# Mutations in a minibinder against a Penicillium vulpinum oxidoreductase

The starting design, a 75-residue minibinder, laid a strand and a helix against its target, an oxidoreductase FAD/NAD(P)-binding domain-containing protein from Penicillium vulpinum. All structures and effects on binding were computational predictions, and none was measured.

Target sequence: MWYTKGHFRKIGMVAGGTGVMPMYQLIRAICENDTGTTEVSLLYANRSESDILLCGELERFARQYAKNFRLRYILDSAPEGWTYGSGYVDRTVLAEQLPALSPDTKVMLCGPPGMVNATKKNLFALSIAKPG

Starting design: QSSSSITLKLKGVKDVFGKPVKFVRFTFDKKTKFLTMSVGDDDDEEVEFELVVPPDEDEVEAFIDFLLRTLFFPQ

Modelled complex:
Amino acid sequence: MWYTKGHFRKIGMVAGGTGVMPMYQLIRAICENDTGTTEVSLLYANRSESDILLCGELERFARQYAKNFRLRYILDSAPEGWTYGSGYVDRTVLAEQLPALSPDTKVMLCGPPGMVNATKKNLFALSIAKPG
Amino acid sequence: QSSSSITLKLKGVKDVFGKPVKFVRFTFDKKTKFLTMSVGDDDDEEVEFELVVPPDEDEVEAFIDFLLRTLFFPQ
């Protein structure tokens, strides 16, 4: 496949709720089959900590494949002592947490329609505001 | 025409949760460069996962192939 040849060097993923499930499958495939040429950044949005699916598996992959995989959570209602983000997935969060939008960067979205539609608009705004 | 789609009928395929998958549809919007993947079976309504990637045309087919292999035909 092209990305096993390093064609996709940077992949940003924005998942909400159960949308993490297909993302996890792709993350596993990239981490286990890529020799370190593809970077994956996952921004995983949920309402609360109890809604996070696959957290053990995702955190294990972030530790094992730290050179290839970066994990970030963002919660509407973060518990005390939460070390990741809280609030909405807005344009600022996307710009900070995803790879720079360039020809070698691809962004994948999966989750509730409201989050997906809002993220599409923010990504489009970021892409036209950034030179090349 | 701003978008195009491909539908693949699948036999004996299950998703990562063991649910039957009878078809997969990919829709590419040439204006936005978003690629959408929809899945479903004969007895249920279409289940859509929106996987959005801003690839060029040469990359779309290879990415679709990657998604199919990774999600539905694992090695």
């Amino acid at each position: 496949m092209w990305y096993t040849k390093g064609h996709f060097r940077k992949i940003g993923m924005v998942a909400g709720g159960t949308g993490v499930m297909p993302m996890y499958q792709l993350i596993r495939a990239i981490c286990e089959n890529d020799t370190g040429t593809t970077e994956v950044s996952l921004l995983y949005a949920n309402r609360s900590e109890s809604d996070i699916l696959l957290c053990g598996e995702l955190e294990r992959f972030a530790r094992q494949y730290a050179k290839n995989f970066r994990l970030r959570y963002i919660l509407d209602s973060a518990p005390e002592g939460w070390t990741y983000g809280s609030g909405y997935v807005d344009r600022t969060v996307l710009a900070e947490q995803l790879p720079a939008l360039s020809p070698d960067t691809k962004v994948m979205l999966c989750g509730p329609p409201g989050m997906v539609n809002a993220t599409k608009k923010n990504l489009f705004a970021l892409s036209i505001a950034k030179p090349g | 025409q701003s978008s195009s789609s491909i539908t693949l009928k699948l036999k004996g395929v299950k998703d990562v949760f063991g649910k039957p998958v009878k078809f997969v549809r990919f829709t590419f919007d040439k204006k936005t460069k978003f690629l959408t993947m929809s899945v479903g079976d004969d007895d249920d309504e279409e289940v859509e996962f929106e996987l959005v990637v801003p690839p060029d045309e040469d990359e779309v087919e290879a990415f679709i192939d990657f998604l199919l292999r990774t999600l539905f035909f694992p090695q």

The binder's fourth strand, from Phe49 to Pro54, ran alongside target Lys106 to Cys110. Its helix presented Phe63, Phe66, Leu67 and Leu71 to a largely hydrophobic surface including target Phe8, Pro22, Leu26 and Ile30, while binder loop residues Val16 and Phe17 rested on target Gln25 and Met21.

Each variant was compared with the parent sequence, the best binder so far, and mutations were carried forward only where stated.

## 1. Glutamate 59 to proline

Binder loop residue Glu59 hydrogen-bonded to target His7, touched Phe8 and formed a salt bridge with Lys106. With proline, predicted binding was weaker. The binder could not be placed reliably, possibly because proline cannot supply those polar interactions.

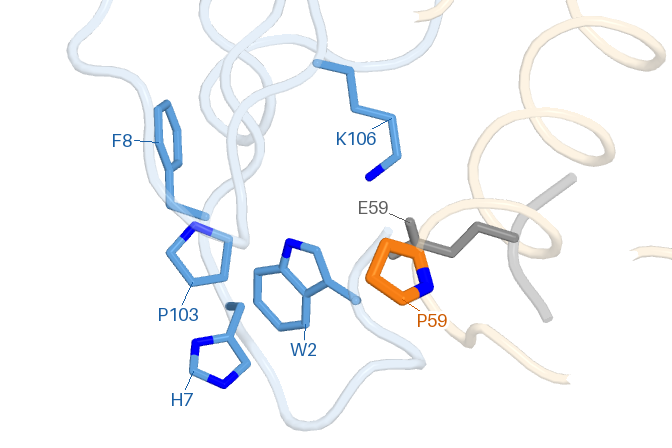
Glutamate 59 (gray) to proline (orange), with target His7, Phe8 and Lys106 (blue). Here and below, any dashes link polar atoms that lie close in one sampled model; a bond that most other predictions lack is treated as absent in the text.

## 2. Phenylalanine 34 to arginine

Phe34, in the binder's third strand, lay against target Lys120. Arginine decreased predicted affinity. No dependable binding geometry emerged; a positive charge beside the lysine may have been repelled.

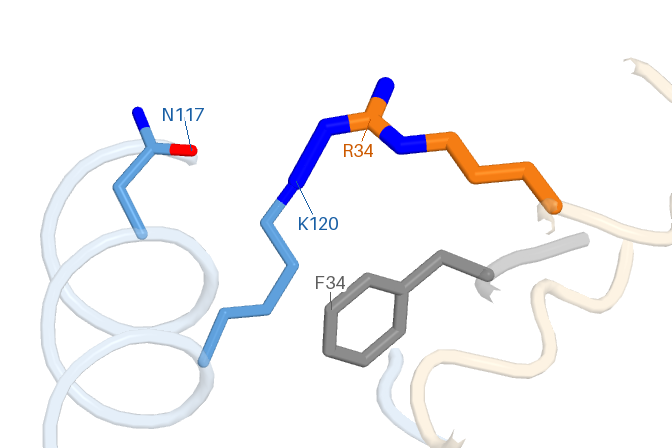
Phenylalanine 34 to arginine, with target Asn117 and Lys120.

## 3. Leucine 51 to isoleucine

Binder strand residue Leu51 contacted target Met108. Isoleucine strengthened the modelled interaction and entered the parent sequence. It kept that contact, while binder Glu48 reached target Pro22 and binder Phe66 reached target Ile11. A β-branched side chain may have favored the strand while preserving hydrophobic bulk.

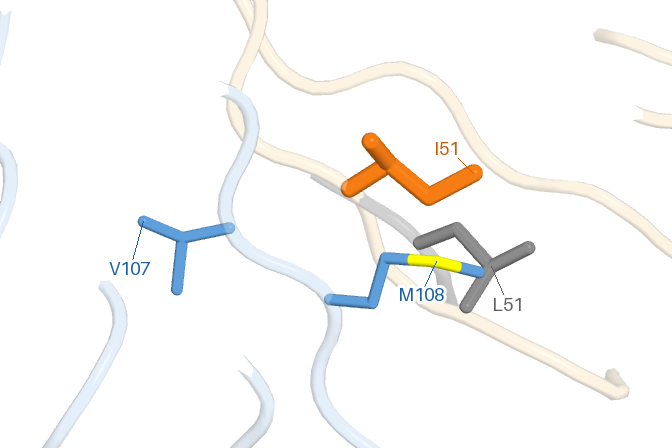
Leucine 51 to isoleucine, overlaid in the new pose, with target Val107 and Met108.

## 4. Proline 54 to asparagine

Farther along that strand, Pro54 touched target Pro103 and Lys106. Predicted binding was essentially unchanged with asparagine. Its hydrogen bond to the target Pro103 backbone perhaps offset the lost packing.

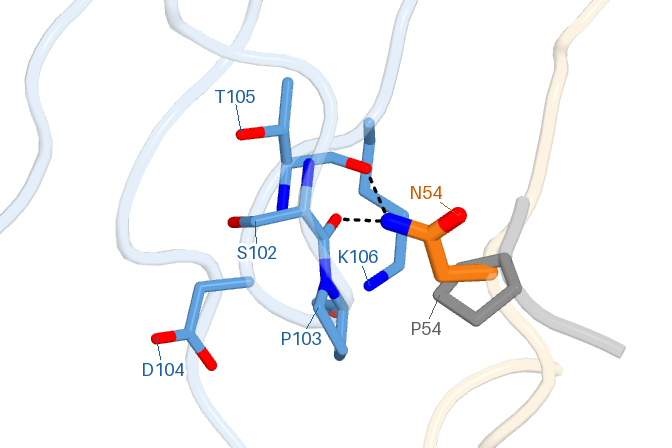
Proline 54 to asparagine, with target Pro103 and Lys106.

## 5. Phenylalanine 17 to valine

Binder loop residue Phe17 rested on target Met21. Valine left predicted affinity about the same. It made no persistent contact, while binder Thr70 gained target Ala29, suggesting that the ring was dispensable in this parent sequence.

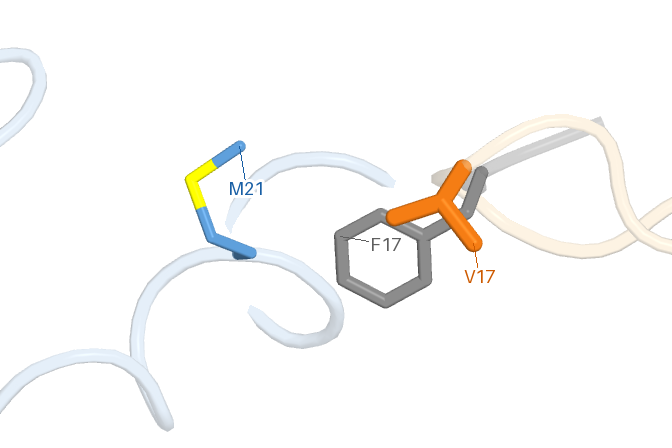
Phenylalanine 17 to valine, with target Met21.

## 6. Phenylalanine 49 to tryptophan

Binder strand residue Phe49 sat among target Pro22, Met23, Met108 and Cys110. The modelled interaction became weaker with tryptophan. The larger ring exchanged target Met23 for Leu26, and binder Glu48 left target Pro22, so the extra bulk may have disturbed the fit.

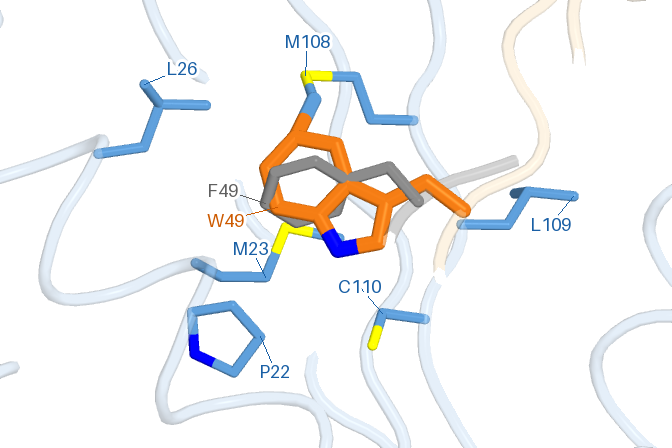
Phenylalanine 49 to tryptophan, with target Pro22, Met23, Leu26 and Met108.

## 7. Glutamate 50 to methionine and phenylalanine 66 to arginine

Binder Glu50 paired with the backbone of target Leu109 and formed a salt bridge with Lys120; on the binder helix, Phe66 contacted target Phe8, Ile11 and Ile30. Together, the mutations were expected to hurt. Met50 kept the pairing without the salt bridge, and Arg66 left the hydrophobic cluster for target Trp2. Either loss could have been responsible.

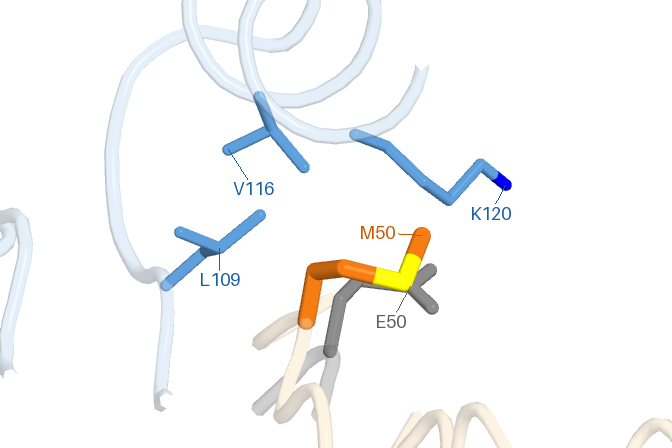
Glutamate 50 to methionine, with target Leu109, Val116 and Lys120.

## 8. Phenylalanine 63 to arginine

Binder helix residue Phe63 nestled against target Phe8, Lys106 and Met108. Arginine made predicted binding far weaker. The binder's placement became uncertain, plausibly because a positive charge suited neither the nonpolar patch nor the adjacent lysine.

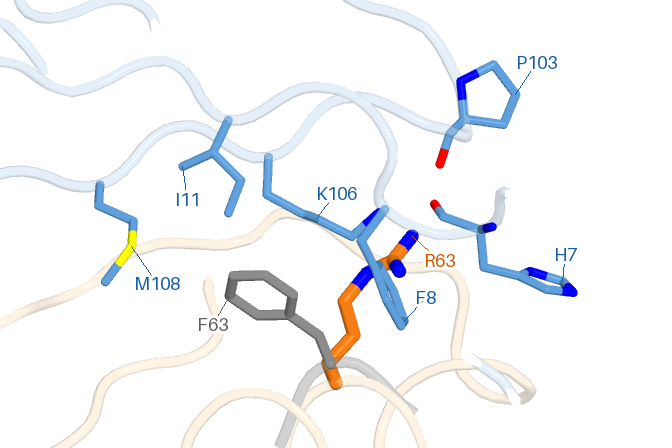
Phenylalanine 63 to arginine, overlaid in the earlier pose, with target Phe8, Lys106 and Met108.

## 9. Leucine 71 to lysine

Leu71, on the same helix, touched target Leu26. Predicted affinity decreased sharply with lysine. No reliable complex was obtained, and the cost of burying a charge against leucine was a likely cause.

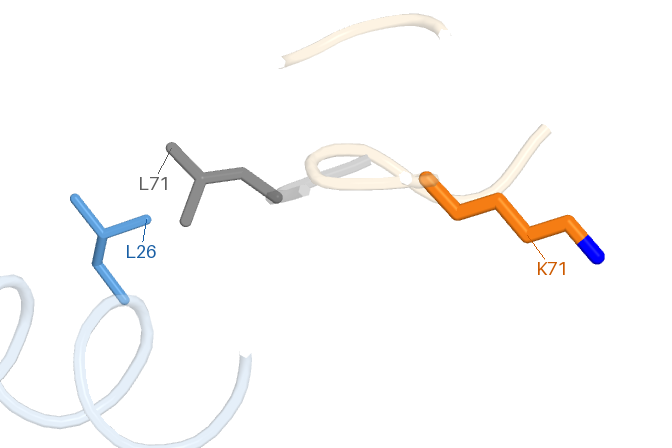
Leucine 71 to lysine, overlaid in the earlier pose, with target Leu26.

## 10. Phenylalanine 66 to isoleucine and arginine 69 to histidine

On the binder helix, Phe66 contacted target Phe8, Ile11 and Ile30, whereas Arg69 only grazed target Trp2. The pair weakened the modelled interaction. Both new residues touched Trp2, and Ile66 retained Phe8 but lost Ile11 and Ile30. Its shorter reach may have mattered, although neither mutation was tested alone.

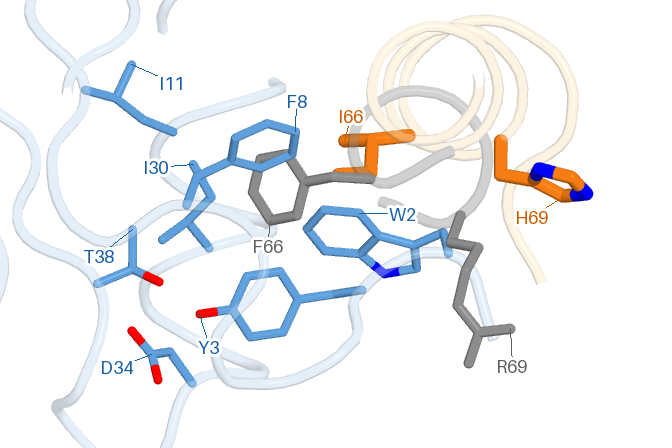
Phenylalanine 66 to isoleucine and arginine 69 to histidine, with target Trp2, Phe8, Ile11 and Ile30.

## 11. Proline 54 to leucine and threonine 70 to tyrosine

Binder strand residue Pro54 met target Pro103 and Lys106, and binder helix residue Thr70 met target Leu26. Predicted affinity increased, and both mutations were kept. Leu54 formed a backbone hydrogen bond with target Val107, while Tyr70 lay against target Tyr3 and Ala29 and hydrogen-bonded through its backbone to Gln25. Restoring the backbone NH that proline lacks, adding aromatic surface, or both could have helped.

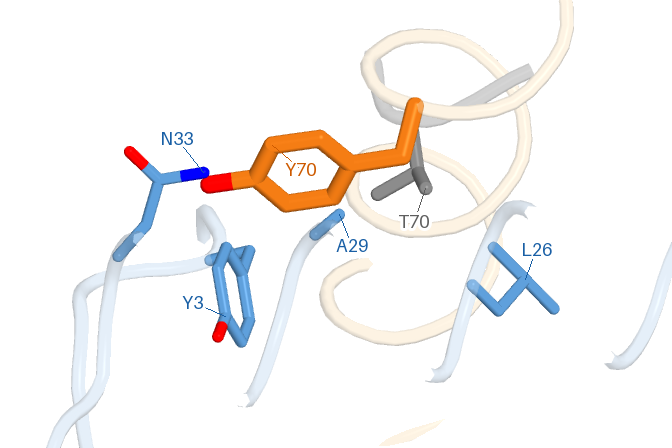
Threonine 70 to tyrosine, overlaid in the new pose, with target Tyr3, Leu26 and Ala29.

## 12. Arginine 69 to lysine

Binder Arg69 now hydrogen-bonded to the backbone of target Tyr3. Lysine weakened predicted binding. It merely brushed Tyr3, and binder Phe17 and Phe66 lost target Pro22 and Leu26, respectively. Arginine's reach and hydrogen-bonding geometry apparently offered more than charge alone.

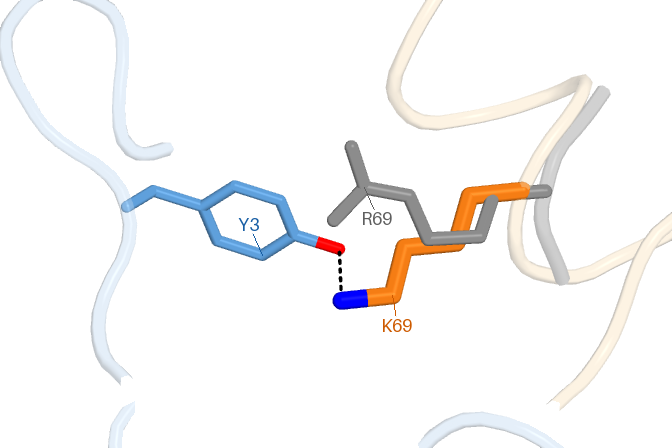
Arginine 69 to lysine, overlaid in the new pose, with target Tyr3.

## 13. Phenylalanine 17 to histidine

Binder Phe17 by now spanned target Thr18, Met21 and Pro22. Histidine was expected to hurt binding. The more polar ring kept only Met21. Since valine had been tolerated earlier, this position may have gained importance as its contacts broadened, or may simply disfavor polarity.

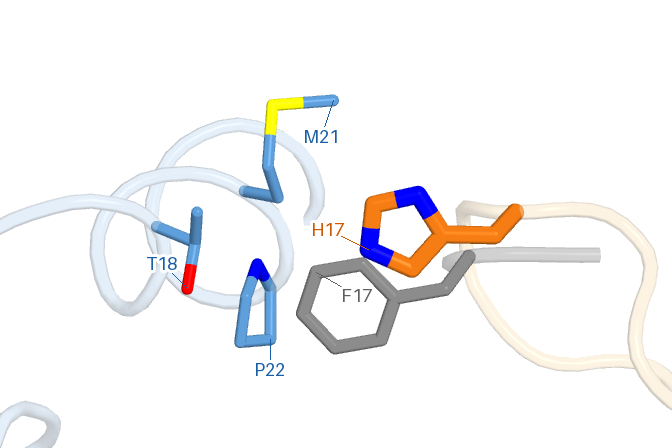
Phenylalanine 17 to histidine, with target Thr18, Met21 and Pro22.

## 14. Valine 16 to leucine

In the same binder loop, Val16 touched target Met21, Pro22 and Gln25. Predicted affinity decreased with leucine. Both Leu16 and its neighbor Phe17 lost Pro22, suggesting that the longer side chain displaced the loop.

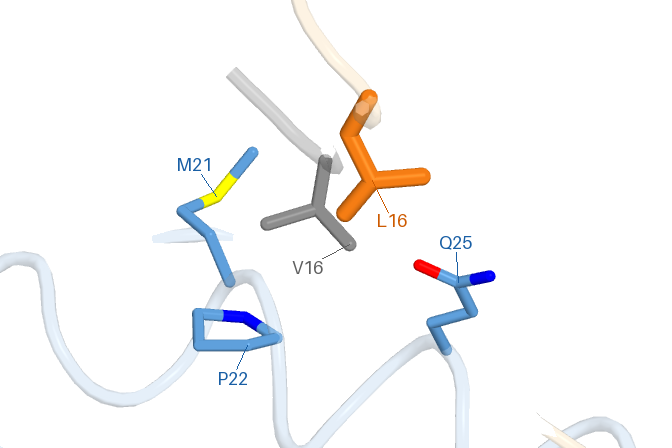
Valine 16 to leucine, with target Met21, Pro22 and Gln25.

## 15. Isoleucine 51 to glycine

Binder Ile51 now sat against target Pro22 and Cys110. The modelled interaction became much weaker with glycine, which only skimmed target Val107, Met108 and Leu109. Removing the side chain probably left a cavity and loosened the strand.

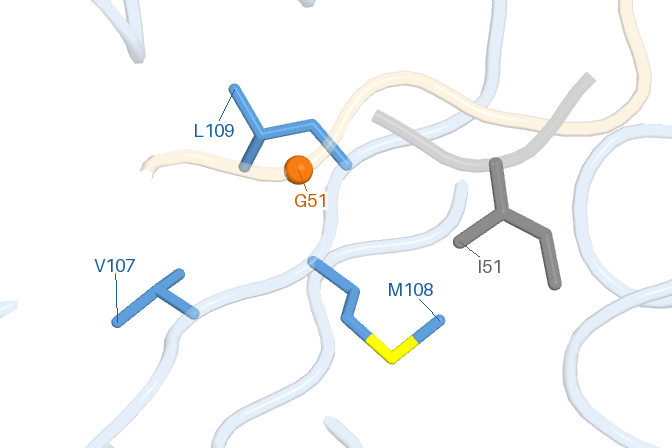
Isoleucine 51 to glycine, overlaid in the new pose, with target Val107, Met108 and Leu109.

## 16. Proline 55 to valine

Binder strand residue Pro55 made only marginal contact with target Lys106. Valine gave stronger predicted binding and joined the parent sequence. It settled against Lys106, although binder Phe17 lost target Pro22. Valine likely suited both the strand conformation and the lysine's aliphatic stem.

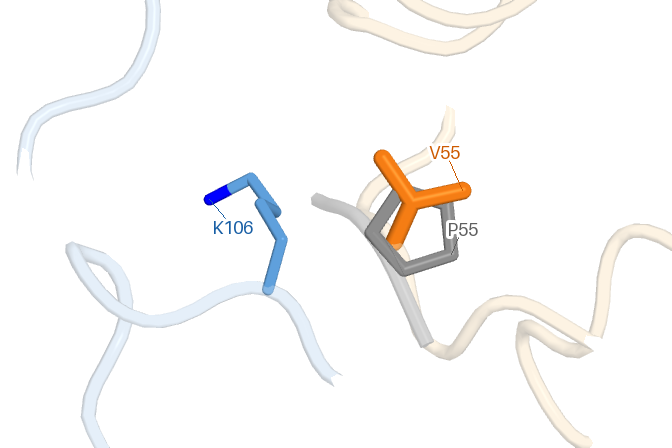
Proline 55 to valine, with target Lys106.

## 17. Valine 55 to tryptophan and leucine 71 to isoleucine

Binder Val55 touched target Lys106, and binder Leu71 contacted target Pro22, Gln25 and Leu26. Predicted affinity decreased greatly. Trp55 reached target Leu101, Ser102, Pro103 and Ser127, while Ile71 kept only Leu26. Binder Glu50 and Val52 paired with target Leu109 and Val107, and binder Val16 and Ile51 lost target Pro22. This suggested a slipped strand, which could not be assigned to either mutation alone.

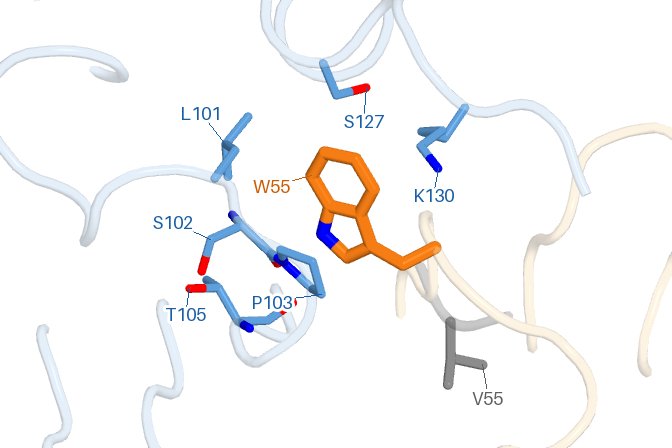
Valine 55 to tryptophan, overlaid in the new pose, with target Leu101, Ser102, Pro103 and Ser127.

## 18. Alanine 62 to proline

Binder Ala62 shared a backbone hydrogen bond with target Met1 and touched His7 and Phe8. Proline had little effect on predicted binding. It kept the packing but lost the bond, which may have been worth little at a chain terminus.

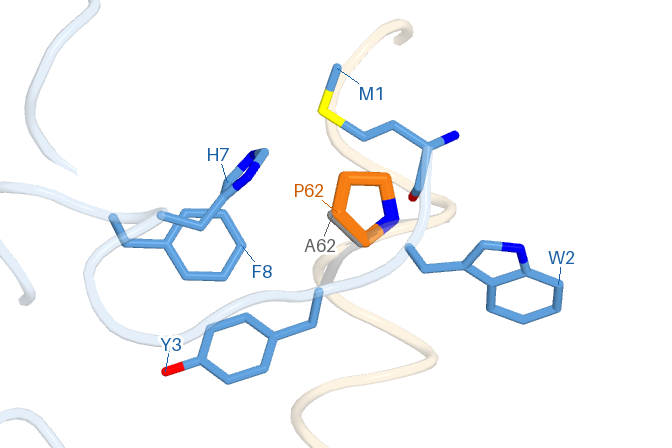
Alanine 62 to proline, with target Met1, His7 and Phe8.

## 19. Aspartate 65 to arginine

Binder helix residue Asp65 lay against target Trp2 and Tyr3, hydrogen-bonding to the latter's backbone. The modelled interaction was about as strong with arginine. Arg65 scarcely reached Trp2, and binder Glu61 lost its bond to target Met1, so the contacts did not explain this tolerance.

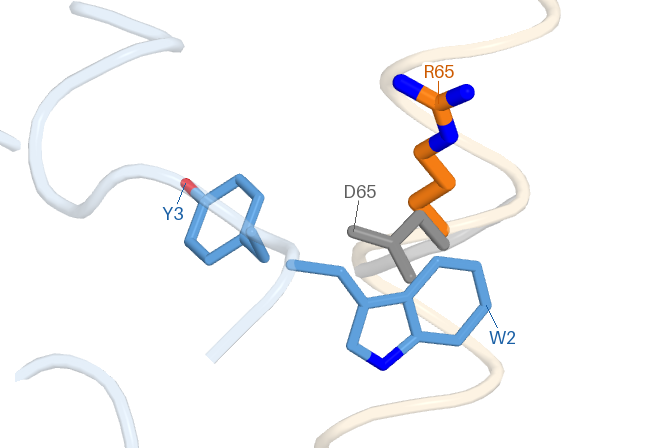
Aspartate 65 to arginine, with target Trp2 and Tyr3.

## The final design and the target's preferences

Variant 16 was the best design, with far stronger predicted binding than the start. It combined leucine 51 to isoleucine, proline 54 to leucine, proline 55 to valine and threonine 70 to tyrosine.

Final design: QSSSSITLKLKGVKDVFGKPVKFVRFTFDKKTKFLTMSVGDDDDEEVEFEIVVLVDEDEVEAFIDFLLRYLFFPQ

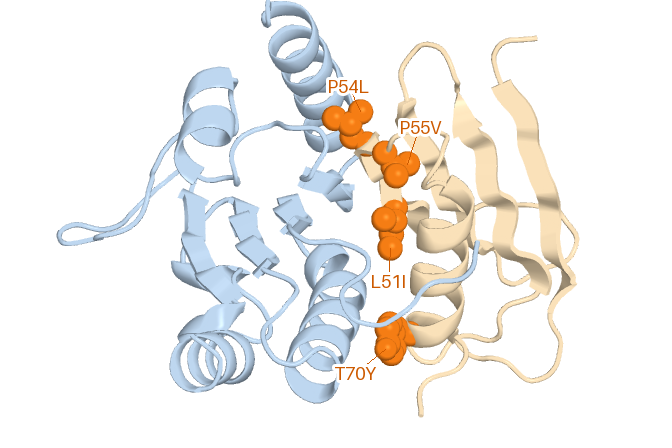
The final complex, with the target pale blue, the binder pale orange and the mutated side chains as orange spheres.

The predictions favored a binder strand pairing through positions 52 and 54 with target Leu109 and Val107, flanked by β-branched hydrophobic residues at 51 and 55. On the binder helix, they favored Phe63, Phe66 and Leu71 over the nonpolar surface around target Phe8, Leu26 and Met108, with binder Arg69 reaching the target Tyr3 backbone. Binder Tyr70 was supported only jointly with Leu54. Binder Val16, Phe17 and Phe49 covered the region around target Met21 and Pro22, and binder Phe34 met target Lys120.

The predictions disfavored positive charge at binder positions 34, 63 and 71, extra bulk at 16 and 49, histidine at 17, glycine at 51, lysine at 69, and proline in place of the salt-bridging Glu59. Positions 62 and 65 tolerated the mutations tried.